# Reshaping a nanobody against a bacterial peptidyl-prolyl isomerase

The starting design was a 126-residue nanobody modelled against a bacterial peptidyl-prolyl cis-trans isomerase.

Target sequence: MPSDKNRIYLLGLAILVGAATLYFNSKKGADFPAPSTSNQEIIVTNSASADTITTASGLQYRVLTEGSGTESPGPTNVVTVHYSGKLTNGVEFDSSYQRNQPASFPVNGVIRGWTEALQLMHVGDKWELTIPPDLGYGSRGAGNAIPPDATLIFEVELLEIK

Starting nanobody: QVQLVESGGGLVQAGGSLRLSCAASGLTLSNYAMAWFRRAPGKEREFVAAITRSDGSTYYADSVKGRFTISRDHAKNTVSLQMNSLRPEDTAVYYCAATSRPPLDYSPDTSNYDYWGQGTRVTVSA

The two are predicted to dock like this:
């Protein structure tokens, strides 16, 4: 089973971004029973926003591909990833996919949102991260590409832990 | 045009000290992660020290930890490397490097840095 973090109950609170509530993770602990009708499956599909998780820090993530690995990096590891990043207006500021070359980063040498996300990921995972400015580059931004107070959207594919 | 210019290299006896400086033009250092790398003759460039852009945290290669100190002066737009207790194996060309590439805040990997100085030579005699 995953770490103790997976036991955090969503209290139906504080998803201020208008996420349709994904409060289905109740104390029952069982899979939500799926109704067998097609109309009920539409309701279950609306609860697919329950795949978006907000951590205590404000990091949001959604699992795009679940890998078969069981190993997560620690803070002193180096990871090899494919990734892409864009601003909320859709402007892409970087992509290792466009370079056709994975990138390697120290887990403790990236922005706070990445550091947290990587330690929750397993090898083979691909996640979409939504990183508020406090977990990104804050009021300074980064170089010419990241303006002040930017929310960053990344796709991160964890390929290897070194 | 972005330029990083190292200075402060030279010849020093073992046990001595040197202070390297890296002056930046065409970029504001507060927007960049900064690092020092070095290249001994016949070897690849290796990581020496870095200072994060986010909060100014510092990282060091094990071989220099406790002897070298990286620092940054925002007003002068410079990063410095104070090198104490120098050893002959510290002999190398020292390079200043910078990156703003997201998601980086620091890296020991040369491939993650976009801008490089020309280097300054440090020779430590026995």

Every structure here, and every gain, loss or tie in binding, was computed rather than measured. Residues are numbered sequentially along each chain, without an antibody numbering scheme.

The nanobody sat mainly on its CDR3 loop. Its P103 occupied a pocket lined by target Y83, F105, V110, W114 and F154, while its P102 rested on target F93 and I146. The loop's backbone hydrogen-bonded to target G109, I111 and Y137, and R53 of CDR2 lay against target Y137 and A142. Each candidate was built from and compared with the baseline, the best design up to that point.

## 1. L104→T/S107→I

The L104→T/S107→I mutant was predicted to bind less avidly than the baseline and was dropped. In CDR3, T104 kept leucine's contact with target F105 and its backbone hydrogen bond to target Y137, while I107 lost serine's faint touch on target P106. Threonine's smaller nonpolar surface may have mattered, but neither swap was isolated.

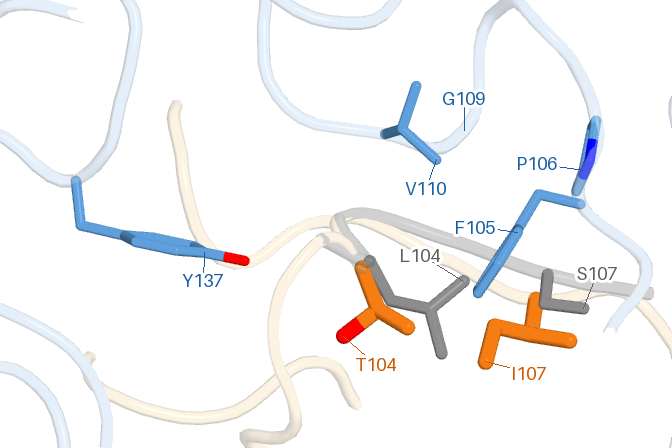
L104→T/S107→I is shown with target F105, P106 and Y137, with old side chains gray, new ones orange and target residues blue. In every panel, a dashed line is a polar contact in that particular model; the text goes by what most predictions agree on, which may be fewer bonds.

## 2. N31→T/Y59→Q

Next came N31→T/Y59→Q, which left predicted binding about the same, so the baseline stood. N31 in CDR1 had only grazed the target's R140–G143 loop, whereas threonine lay against A142 and made a backbone hydrogen bond with G143 there. Binder S54 gained a bond to target R140, and position 59 in CDR2 lost a marginal contact with target N108. The added contacts brought no evident net benefit.

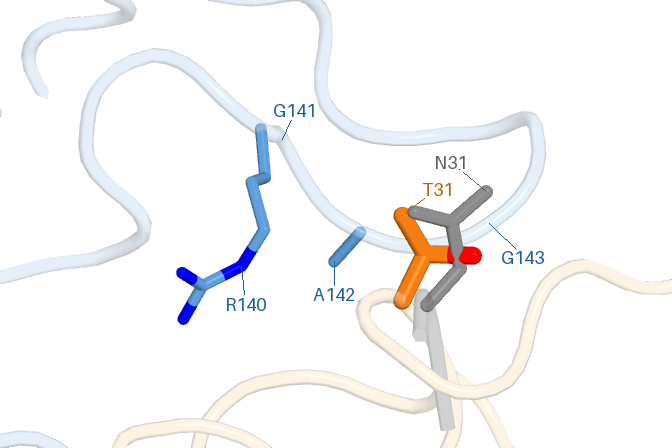
N31→T is shown with target R140, G141, A142 and G143.

## 3. R101→F/D105→G

R101→F/D105→G rendered the nanobody a far weaker predicted binder and was discarded. In the baseline's CDR3, R101 had brushed target D94 and Y137, while D105 touched target V110 and bonded backbone to backbone with target G109. The candidate could not be placed reliably. Glycine may have loosened the loop, though the two swaps could not be separated.

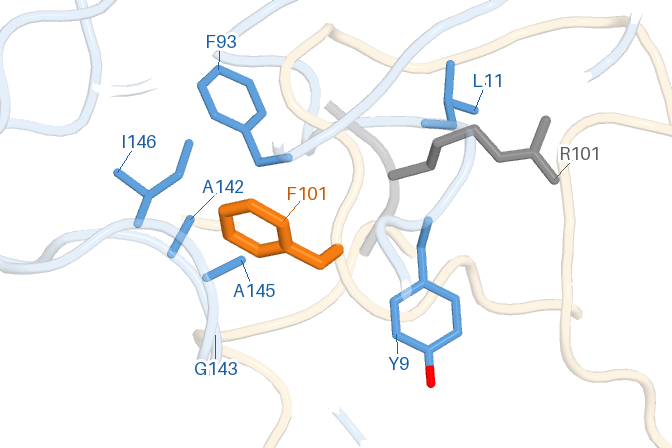
R101→F is shown with target residues including F93, A142 and I146.

## 4. P103→F

P103→F weakened predicted binding and was not kept. Phenylalanine met the same pocket residues as proline and kept the backbone bond to target I111. However, the pose shifted, the bond to target Y137 passed to binder P102, and binder Y106 came away from target N108. Fitting the larger ring may have cost the surrounding loop some of its fit.

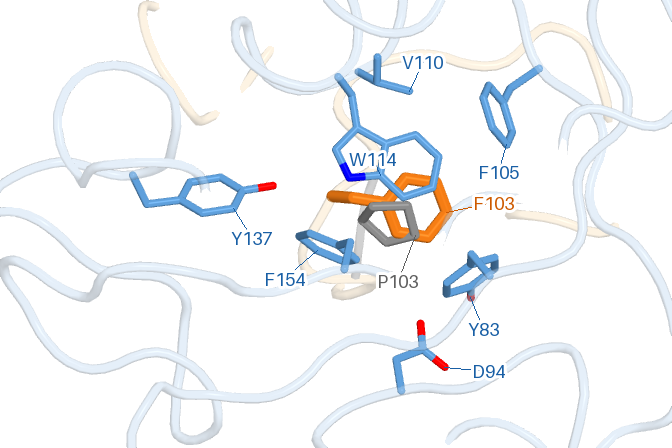
P103→F is shown with target Y83, F105, W114 and F154, the old binder laid onto the new pose.

## 5. N31→H

For N31→H, the computed verdict was little change, and the baseline stayed. Where asparagine had skimmed the surface, histidine settled against target A142 and G143 and hydrogen-bonded to the backbone of target R140 and G143. Such bonds may merely have replaced those that both partners could make with water.

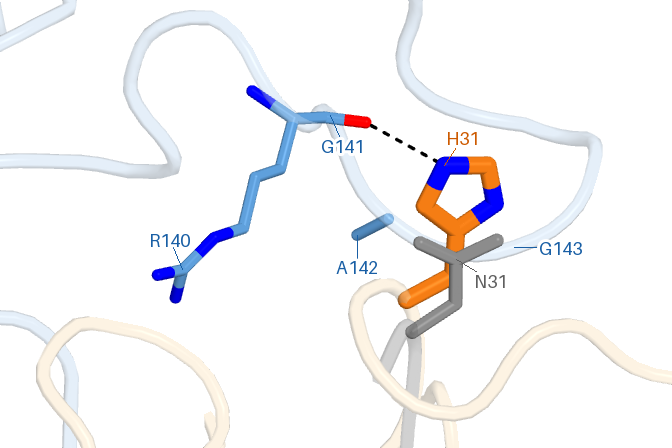
N31→H is shown with the target loop from R140 to G143.

## 6. R53→K/L104→W

Modelled with the target, R53→K/L104→W appeared to be a far weaker binder and was rejected. Binder R53 had touched target Y137 and A142 and bonded to the backbone of target G141, while binder L104 lay on target F105. No dependable pose emerged. Lysine's more limited hydrogen bonding and tryptophan's bulk were both plausible causes.

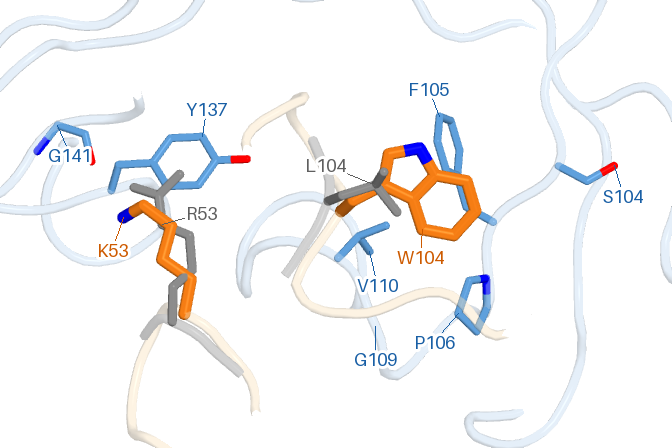
R53→K/L104→W is laid onto the earlier pose, with target F105, Y137 and G141.

## 7. S30→E/L104→D

The S30→E/L104→D mutant was expected to bind less tightly than the baseline and was set aside. In CDR1, E30 turned a glancing contact with target R140 into a salt bridge. D104 still touched target F105 but lost the backbone bond to target Y137. Binder R101 gained contact with target D94, and binder Y106 lost target N108. The cost of placing a carboxylate against an aromatic ring may have outweighed the salt bridge.

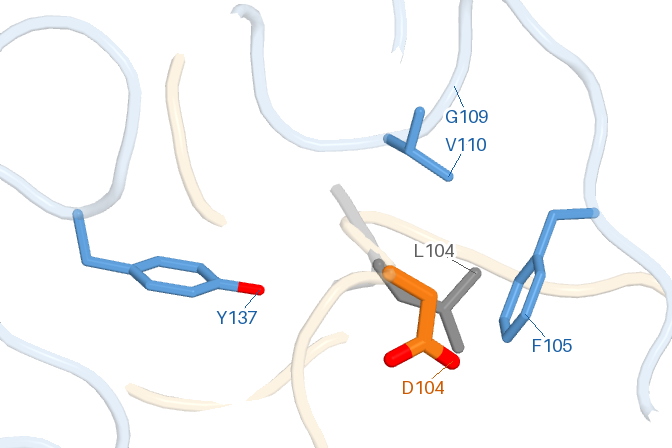
L104→D is shown with target F105, G109, V110 and Y137.

## 8. R101→Y/P103→F

Then came R101→Y/P103→F, which improved predicted binding and became the baseline. Arginine had hardly engaged the target, but Y101 lay against target Y83, A103 and F105. F103 kept proline's pocket contacts and backbone bonds and added packing against target I111. Binder P102 gained a bond to target Y137, although binder D105 and Y106 lost contact with target V110 and N108, respectively.

Because P103→F alone had done worse, the tyrosine evidently made the difference, either through its own aromatic packing or by helping to seat the phenylalanine.

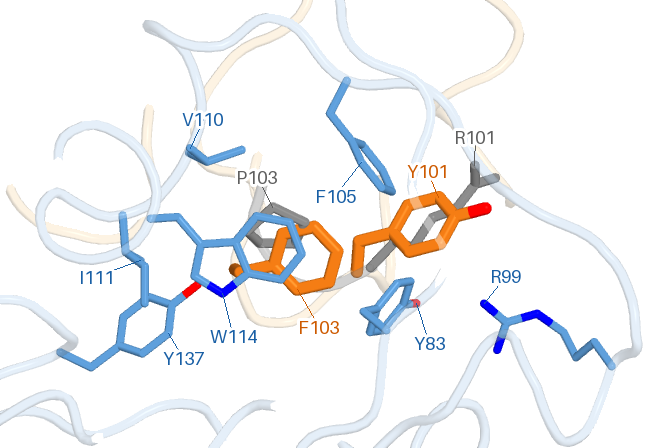
R101→Y/P103→F is shown with target Y83, F105, I111 and W114, the old binder laid onto the new pose.

## 9. F103→W/L104→H

F103→W/L104→H made the nanobody a far poorer binder in the model and was dropped. F103 had filled the pocket, with L104 resting on target F105 and P106. Enlarging one residue while making its neighbour more polar may have disrupted that fit, but there was no trustworthy pose to examine.

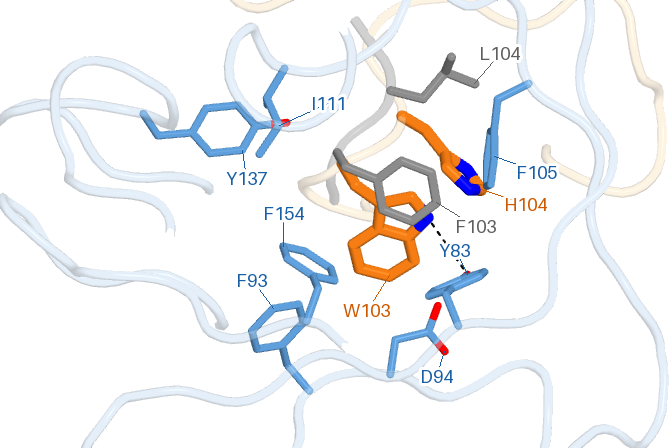
F103→W/L104→H is shown with target Y83, F105, I111 and F154.

## 10. N31→S/F103→G

N31→S/F103→G sharply weakened predicted binding and was discarded. N31 had been touching target G143, and F103 the pocket walls, but the candidate found no convincing placement. Since position 31 had tolerated other swaps, leaving the pocket without a side chain was the likelier cause.

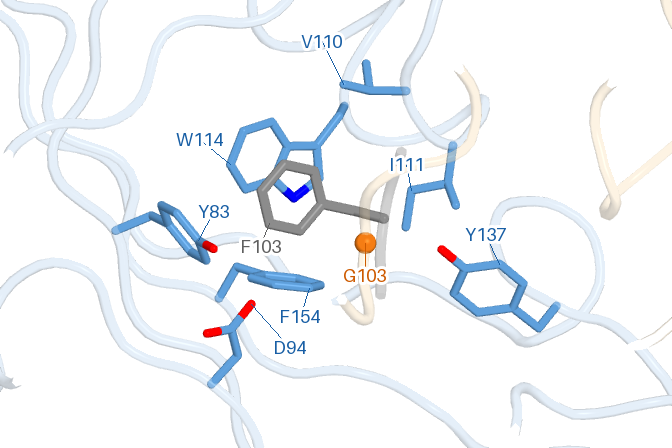
F103→G is shown with target Y83, V110, W114 and F154.

## 11. P102→V

The computed verdict on P102→V was favorable, and it joined the baseline. Valine kept proline's contact with target F93 and the backbone bond to target Y137, while trading target D94 for I146. Binder R53 lost its contact with target A142. A branched nonpolar side chain probably suited the hydrophobic patch formed by target F93 and I146.

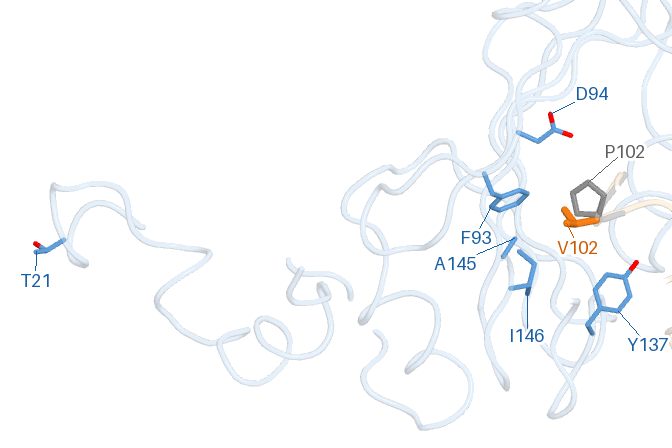
P102→V is shown with target F93, D94, Y137 and I146.

## 12. Y59→P/F103→V

In the modelled complex, Y59→P/F103→V seemed about as good a binder as the baseline, which was retained. Valine held on to target F105, V110, I111 and W114 but no longer reached target Y83 or F154. Binder Y101 also lost target Y83, binder N112 lost target F105, and position 59 stopped brushing target N108. The contacts did not explain why these losses cost so little.

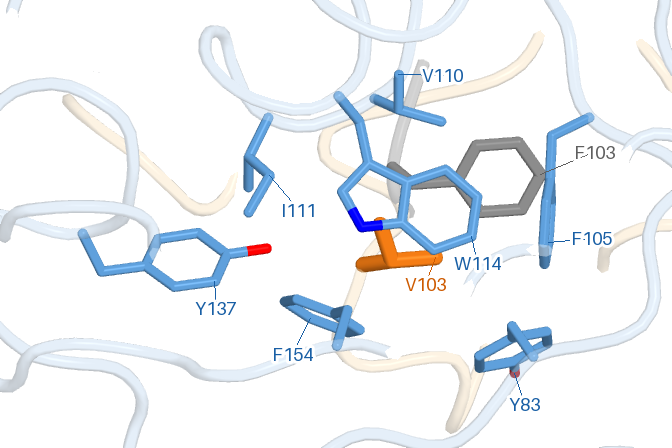
F103→V is shown with target Y83, F105, V110, W114 and F154.

## 13. R53→W/D105→F

The R53→W/D105→F mutant was predicted to bind far less avidly and was rejected. R53 had been hydrogen-bonded to target Y137 and R140, and D105 to target G109. The two bulky rings may have been hard to accommodate, but without a reliable pose neither could be singled out.

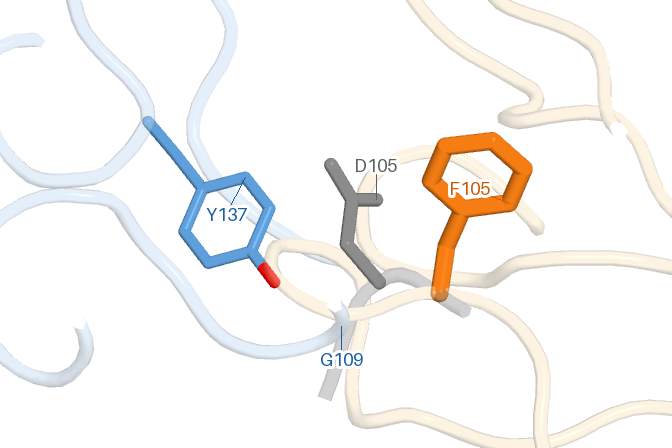
D105→F is laid onto the earlier pose, with target G109 and Y137.

## 14. S107→F

Next was S107→F, which greatly worsened predicted binding and was not kept. The small serine had nestled against target P106, whereas the candidate had no well-defined position on the target. Space there was probably limited, a reading consistent with the earlier candidate carrying isoleucine.

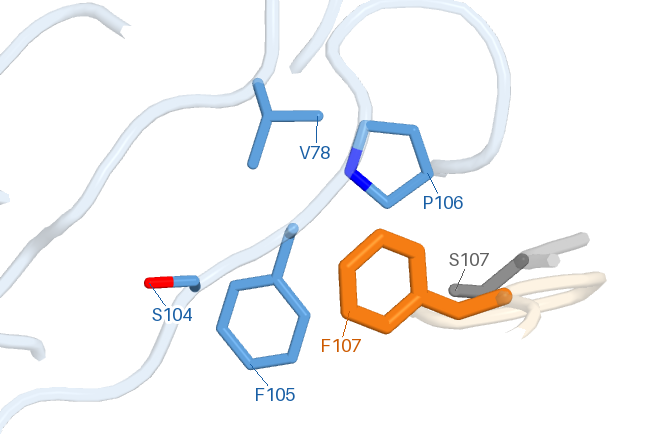
S107→F is shown with target V78, S104, F105 and P106.

## 15. S54→W/F103→W

S54→W/F103→W rendered the nanobody a less potent predicted binder, so the baseline stood. In CDR2, W54 kept the backbone bond to target R140 and added contacts with target Y137 and G138. W103 stayed in the pocket and hydrogen-bonded to target Y83 and D94, while binder Y106 and P108 gained contact with target P106. Yet binder Y101 lost target Y83 and F105, and binder L104 also lost target F105. The larger ring in the pocket may have displaced its neighbours.

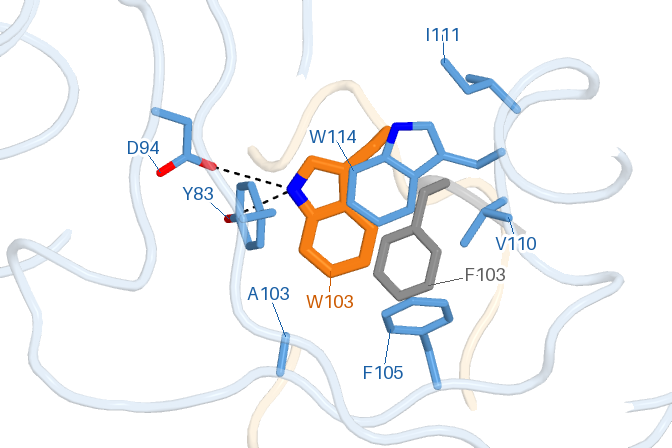
F103→W is shown with target Y83, D94, F105 and W114.

## 16. D105→L/Y106→W

D105→L/Y106→W improved predicted binding and was carried forward. Both CDR3 positions kept their backbone bonds to target G109. Leucine added packing against target G109, V110, I111 and Y137, a largely nonpolar surface that probably suited it better than aspartate. Tryptophan added a hydrogen bond to the backbone of target N108.

The pose also shifted: binder N31 bonded to target N144, binder R53 regained target A142, and binder S54 bonded to target G141 instead of R140. Neither swap could be credited alone.

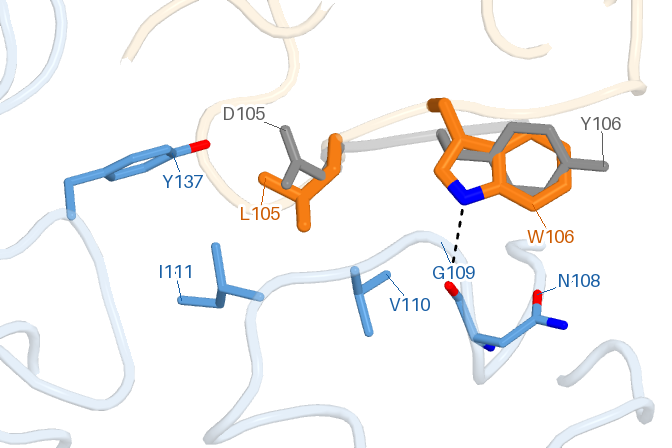
D105→L/Y106→W is shown with target N108, G109, V110, I111 and Y137.

## 17. Y101→D

For Y101→D, the computed verdict was strongly detrimental, and tyrosine stayed. Aspartate exchanged packing against target Y83 and F105 for a hydrogen bond to that tyrosine, and brought its negative charge close to target D94. Binder F103 lost its packing on target I111 and binder N112 lost target F105, though binder P108 gained target P106. Charge repulsion and lost aromatic contact probably both contributed.

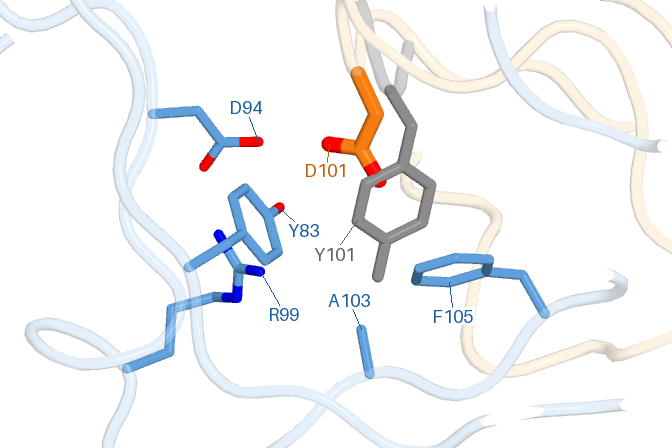
Y101→D is shown with target Y83, D94, R99, A103 and F105.

## The final design

Candidate 16 was the best overall. It carried R101→Y/P102→V/P103→F/D105→L/Y106→W, all in CDR3, and was predicted to bind far better than the starting design, with a confidently modelled interface.

Final nanobody: QVQLVESGGGLVQAGGSLRLSCAASGLTLSNYAMAWFRRAPGKEREFVAAITRSDGSTYYADSVKGRFTISRDHAKNTVSLQMNSLRPEDTAVYYCAATSYVFLLWSPDTSNYDYWGQGTRVTVSA

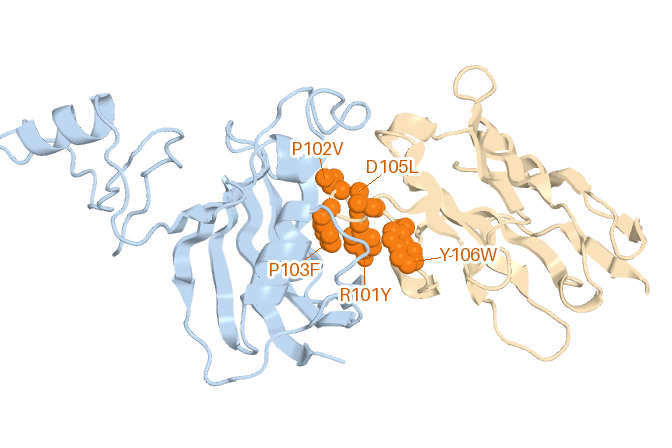
The whole final complex is shown with the target pale blue, the binder pale orange and side chains that differ from the start as orange spheres.

## What this target wants from a binder

The predictions favored a largely hydrophobic CDR3 whose backbone hydrogen-bonded to target G109, I111 and Y137. On the binder, they favored tyrosine at 101 against target Y83 and F105, and valine at 102 against target F93 and I146. The pocket suited a nonpolar residue at binder position 103: phenylalanine was favored only alongside Y101, and valine was tolerated. Leucine at 104 covered target F105, while leucine at 105 and tryptophan at 106 together extended the interface along target N108–I111.

The predictions argued most directly against a negative charge at binder position 101 and a bulky ring at 107. Paired swaps also cautioned against glycine or tryptophan at 103, glycine or phenylalanine at 105, and replacing R53 or L104. Extra polar contacts from CDR1 brought no evident gain. What the predictions favored was close nonpolar packing in CDR3, with side chains sized to leave their neighbours in place.